# Fitting a nanobody to endoribonuclease YbeY

How does a binder cover a patch of oily side chains without stranding the charged groups among them? Burying hydrocarbon is generally favorable, but a carboxylate taken out of water needs a new partner. This site on endoribonuclease YbeY, from the Patescibacteria group, mixes both kinds of chemistry across its strands and neighboring helices.

Target sequence: MNSLWEKLKNRVLGRKYDLSLFFLPEKEMRRLNSTYRKKDYPANVLSFPLSKTAGEILINSFYKRKVKASTYLFIHSLLHLKGLGHGKRMSETETRMLRAIYPERYEAIMKEFFVSE

Starting nanobody: ELQLVESGGGLVQAGGSLTVSCAASGFTFSTSAMGWSRQAPGKERELVAYITAMGYAIYEDTVKGRFTISRDNAKNTLYLQMNSLKPEDTAMYYCARLGFFGDSGTYWGQGTQVTVSG

Predicted starting complex, target first:
Amino acid sequence: MNSLWEKLKNRVLGRKYDLSLFFLPEKEMRRLNSTYRKKDYPANVLSFPLSKTAGEILINSFYKRKVKASTYLFIHSLLHLKGLGHGKRMSETETRMLRAIYPERYEAIMKEFFVSE
Amino acid sequence: ELQLVESGGGLVQAGGSLTVSCAASGFTFSTSAMGWSRQAPGKERELVAYITAMGYAIYEDTVKGRFTISRDNAKNTLYLQMNSLKPEDTAMYYCARLGFFGDSGTYWGQGTQVTVSG
């Protein structure tokens, strides 16, 4: 989570970007998802751009010990903070970045979240 | 220059209440995650409450329901309201600006003493 995630953050957002990151319990992720996205289920991750150079990522603590899955959620959130919306560019960028880290597992990791839409 | 100045500590009776404050400067307060740590004599410093940049409060179990962390972004001030105080809450209380990687990048103030008698 440490040095890999720092490298990913610096690559996507730059070293001067002020990032906050927390793992929150599933109940809190549900409450936030209801408040900000009007959805009544626990979010896997939520991204909040606070300014052009600052943001906050909240990850469901269910993924805290699931290193490959939480790394995907982190990459996804970094790209949202960079300004990418859901679509082809986001999907291709996520795939390229995750494949560079997990060349044999990236498809299985992403499929986990694609199916749970 | 980054500065965190705590105030409002003092002596209080068990069962009482106290609010400590932290004046922050030298960084963008409104987009920083902030917290309160405490250190009792002979013990390790422990983070007891923190507030995310979005304003969501998270508490250690030992203080949940008794302590309230809050922030005033217009005044660059962090607060900790402490109710139902116990002798074991006696500690030096430190305001913290939280780093991305745990203690790496975390900055603390000089602290304010809270002493709970009885």

Residues are numbered sequentially along each chain, without an antibody numbering scheme. All structures and outcomes here are computed predictions, untested by experiment. Each candidate is compared with the parent sequence, meaning the best design so far.

## 1. M54→W

What happens when binder M54, in CDR2, becomes tryptophan?

Prediction: The candidate ranks lower. Methionine lies against target Y36, F48 and L50, while its backbone hydrogen-bonds to target E56. With tryptophan, no reliable binding arrangement emerges, perhaps because rigid rings cannot follow the contour that a flexible chain does.

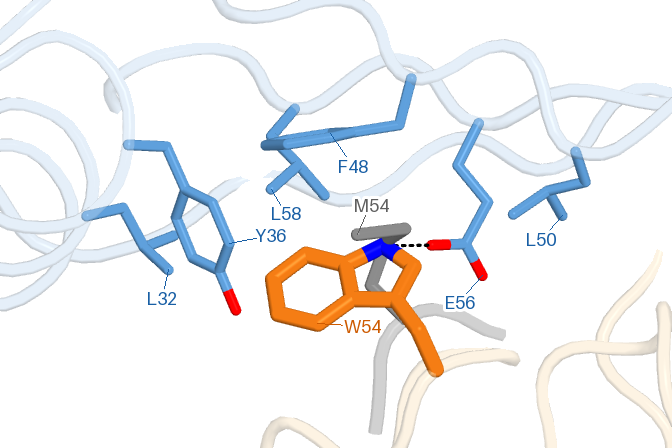
M54→W beside target Y36, F48, L50 and E56, with the old side chain gray, the new one orange and target residues blue. Each close-up shows one of several predicted models, with close polar atoms joined by dashes; only those that persist from model to model count as bonds in the text.

## 2. Y50→L

How does leucine compare with tyrosine at binder position 50?

Prediction: The effect is neutral, and the edit is not kept. Both side chains touch target F22, suggesting that this contact does not require an aromatic partner.

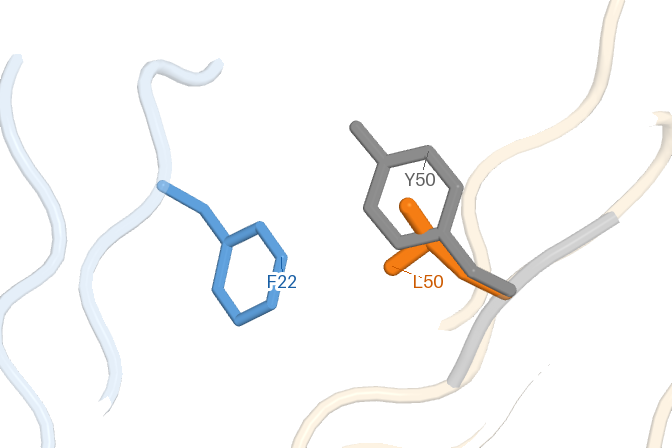
Y50→L beside target F22.

## 3. M54→H

What does histidine do in place of binder M54?

Prediction: It underperforms in silico. The nanobody can no longer be placed with confidence. A polar ring is plausibly a poor substitute for methionine against the largely nonpolar target Y36, F48 and L50.

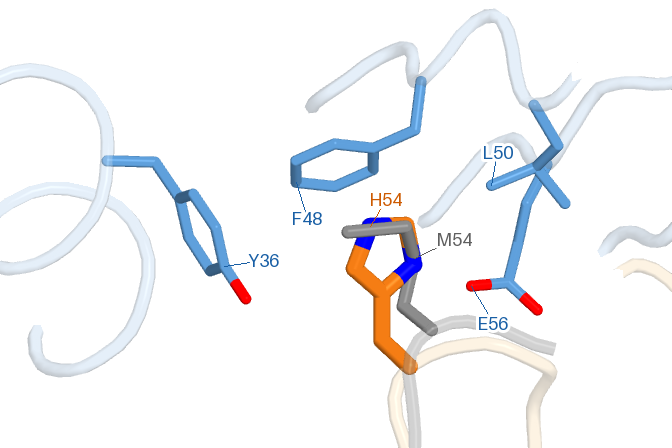
M54→H with target Y36, F48, L50 and E56.

## 4. M54→N

And if binder M54 becomes asparagine?

Prediction: The predicted effect is negative, and the docking is again uncertain. Asparagine has the same backbone to offer target E56, so the likelier problem is its short, polar side chain facing a hydrophobic patch.

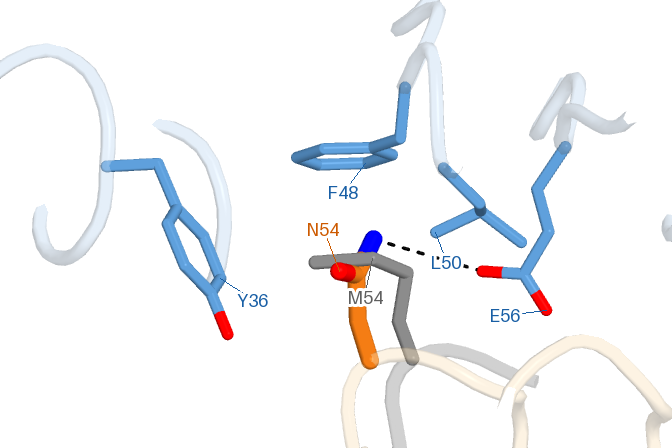
M54→N near target Y36, F48, L50 and E56.

## 5. Y56→R

What follows from putting arginine at binder position 56?

Prediction: The candidate ranks below the parent sequence. Tyrosine rests against target R31, L32 and Y36 and hydrogen-bonds to the last of these. Arginine yields no dependable structure, so repulsion from target R31 is only a possible explanation.

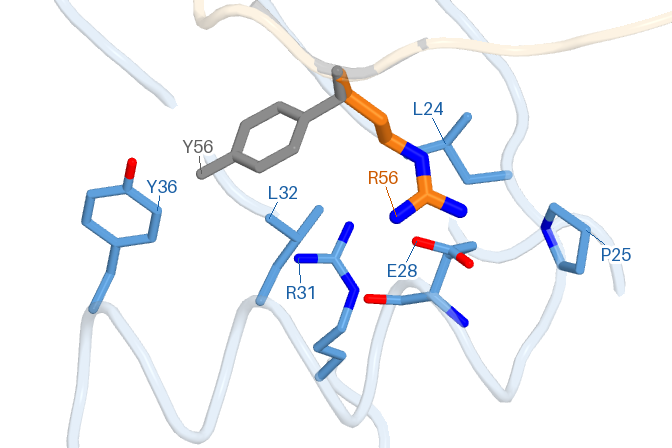
Y56→R laid onto the earlier design's pose, near target E28, R31, L32 and Y36.

## 6. Y50→V/F101→L

How does the binder fare with valine at 50 and leucine at 101, in CDR3?

Prediction: It ranks far higher and becomes the parent sequence. Binder V50 still meets target F22, and binder L101 keeps phenylalanine's contacts with target N2 and W5. Meanwhile, binder Y56 trades target L32 for L24. Smaller aliphatic groups may let the surfaces settle together more comfortably, but neither edit can be credited alone.

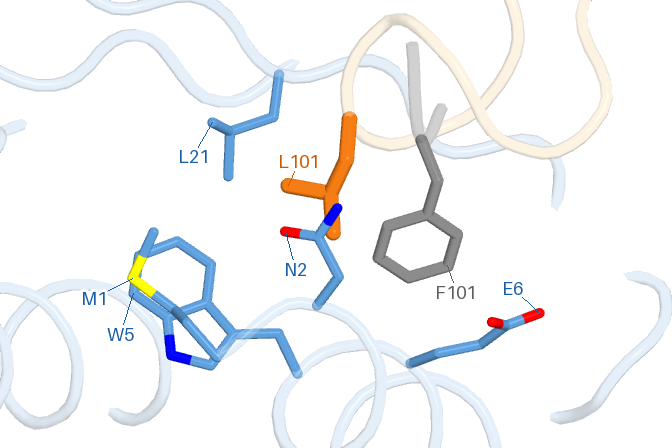
F101→L with target N2, W5, E6 and L21.

## 7. Y56→Q/L101→W

What about glutamine at binder position 56, together with tryptophan at 101?

Prediction: The pair underperforms badly in silico. In the parent sequence, Y56 touches target L24, E28 and R31, with a hydrogen bond to E28. Glutamine touches target L24, E28 and L32 and hydrogen-bonds to R31. Binder W101 contacts target M1 in place of N2 and W5. Leaving that helix surface may be costly, though the two edits' effects cannot be separated.

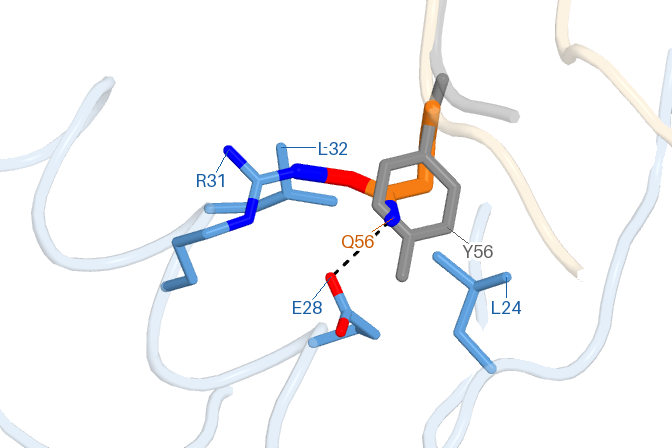
Y56→Q among target L24, E28, R31 and L32.

## 8. M54→R

How does arginine serve in place of binder M54?

Prediction: The predicted effect is strongly negative, with no trustworthy complex. Although the acidic target E56 is nearby, methionine's side chain faces target Y36, F48 and L50, where burying a charge is probably expensive.

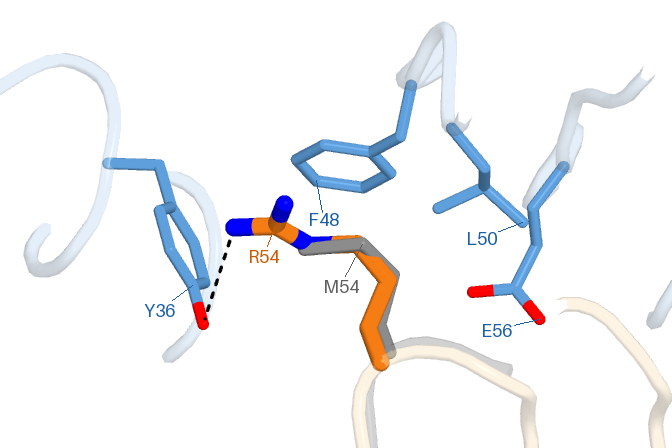
M54→R beside target Y36, F48, L50 and E56.

## 9. S104→A

What changes when binder S104 loses its hydroxyl to become alanine?

Prediction: The ranking is essentially unchanged, so serine stays. It only grazes target E6, and alanine makes no consistent contact, as expected of a peripheral position. Binder F100 picks up target K9 without evident benefit.

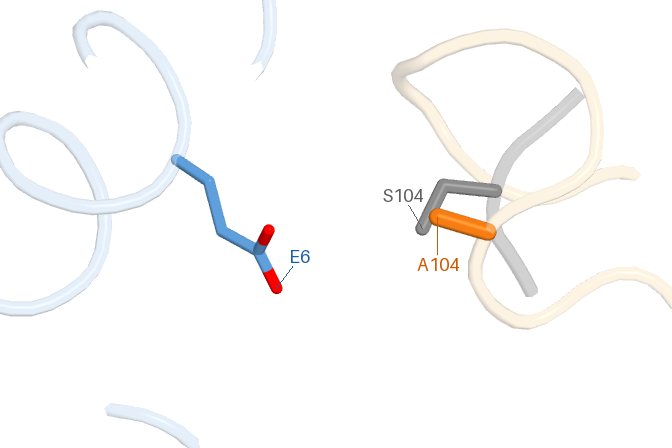
S104→A near target E6.

## 10. A33→W

What if binder A33, in CDR1, becomes tryptophan?

Prediction: The candidate ranks far lower. Alanine sits directly against target F22, whereas the tryptophan variant finds no convincing placement. There is probably too little room for its rings.

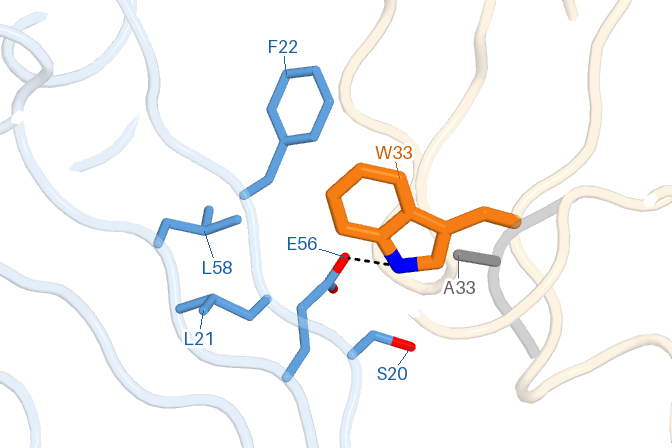
A33→W with target S20, L21, F22 and E56.

## 11. T31→W

How does tryptophan fare in place of binder T31?

Prediction: It underperforms the parent sequence in silico. Threonine contacts target L50 and A54; tryptophan keeps the latter but exchanges L50 for target S51. Binder F100 also loses touch with target W5 and E6, suggesting that bulk in CDR1 disturbs how CDR3 sits.

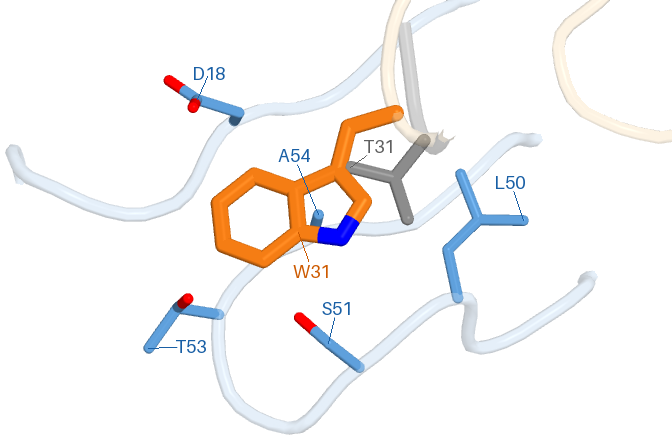
T31→W near target L50, S51 and A54.

## 12. T52→N

What comes of exchanging binder T52 for another polar residue, asparagine?

Prediction: The predicted effect is large and negative. Threonine both touches target F22 and hydrogen-bonds to target E56, while asparagine leaves the complex poorly defined. A methyl and a hydroxyl on one carbon may suit this boundary between oily and charged surfaces in a way an amide cannot.

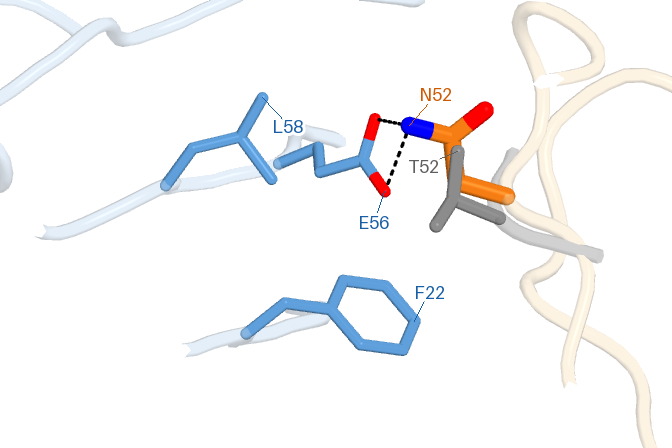
T52→N with target F22, E56 and L58.

## 13. M54→A/Y56→V

Where do alanine at 54 and valine at 56 leave the binder?

Prediction: It ranks lower. Alanine retains target F48 and the backbone hydrogen bond to target E56, but gives up target Y36 and L50. Valine touches target L32 in place of tyrosine's partners L24, E28 and R31, and binder T52 gains packing against target E56. This candidate alone cannot show which edit is responsible.

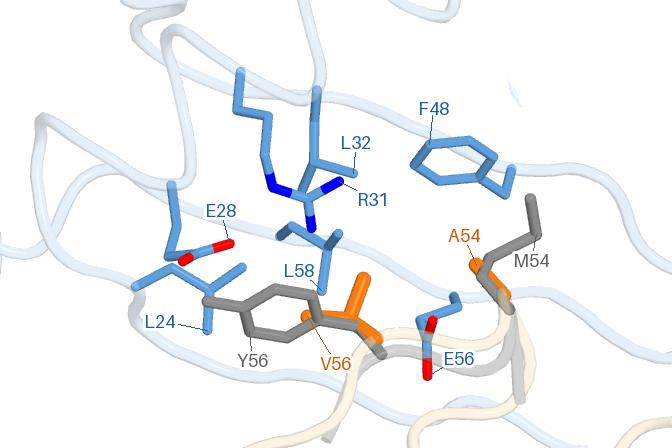
M54→A/Y56→V among target L24, L32, F48 and E56.

## 14. Y56→F

What happens when binder Y56 becomes phenylalanine?

Prediction: The candidate outperforms the parent sequence in silico and replaces it. The hydrogen bond to target E28 disappears, and the ring moves from target L24, E28 and R31 to L32, Y36 and L58. Binder M54 adds packing against target E56. Without its hydroxyl, the ring may be freer to occupy nonpolar surroundings.

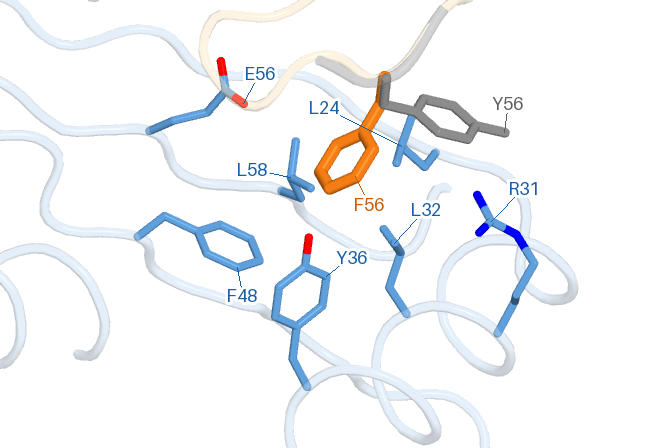
Y56→F with target L24, L32, Y36 and L58.

## 15. R97→N

How does the binder respond when R97, in CDR3, becomes asparagine?

Prediction: It ranks much lower. Arginine forms a salt bridge with target D18, which short, neutral asparagine cannot reproduce. The variant has no well-defined docking, suggesting that the charge pair helps position the nanobody.

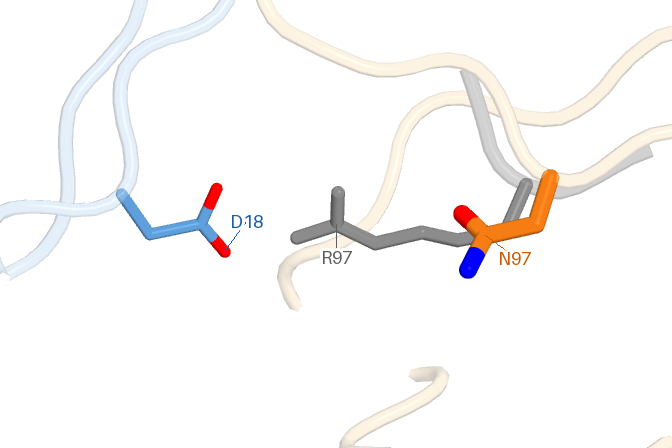
R97→N beside target D18.

## 16. F56→V

How does valine compare with phenylalanine at binder position 56?

Prediction: The predicted effect is positive, and the edit is kept. Valine contacts target L24 and L32, where the ring meets L32, Y36 and L58, and binder M54 loses target L50. These contacts do not readily explain the gain. However, this design differs from candidate 13 only at binder position 54, which points to M54→A as that candidate's liability.

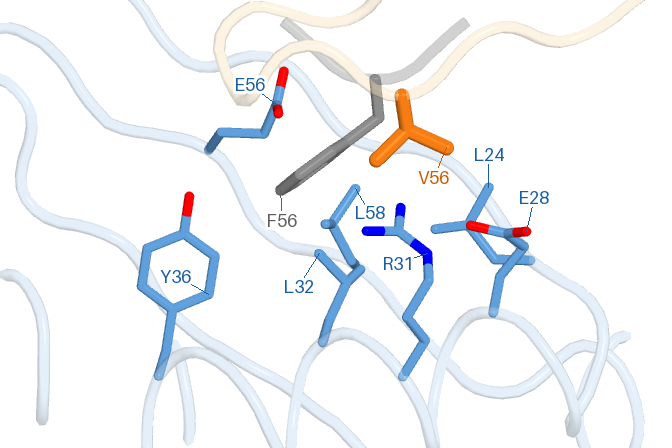
F56→V among target L24, L32, Y36 and L58.

## What this target wants from a binder

Candidate 16 is the best overall, carrying Y50→V/Y56→V/F101→L and ranking far above the start.

Final nanobody: ELQLVESGGGLVQAGGSLTVSCAASGFTFSTSAMGWSRQAPGKERELVAVITAMGVAIYEDTVKGRFTISRDNAKNTLYLQMNSLKPEDTAMYYCARLGFLGDSGTYWGQGTQVTVSG

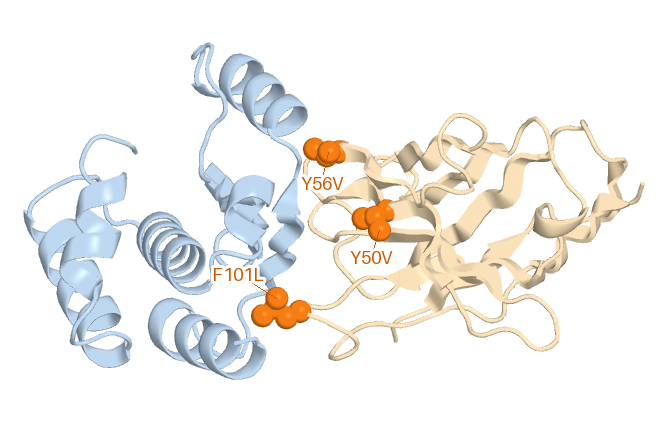
The whole final complex, with the target pale blue, the binder pale orange and side chains that differ from the start as orange spheres.

The predictions favor a close, mostly nonpolar cover over target F22, supplied by binder A33, V50, T52, I58 and L98. Position 33 appears to need a small side chain, and flexible, hydrophobic M54 outranks every replacement tried against target Y36 and F48. At binder position 56, valine against target L24 and L32 is preferred to phenylalanine, and phenylalanine to tyrosine. In CDR3, binder F100 covers target L19, L21 and F74, while binder L101 meets target N2 and W5.

The favored designs also give two target carboxylates partners: E56 hydrogen-bonds with binder T52 and the backbone of binder A53 and M54, and D18 pairs with binder R97.

On the binder, the predictions argue against tryptophan at 31 or 33, asparagine at 52 or 97, arginine at 56, and bulky, polar or very short side chains at 54.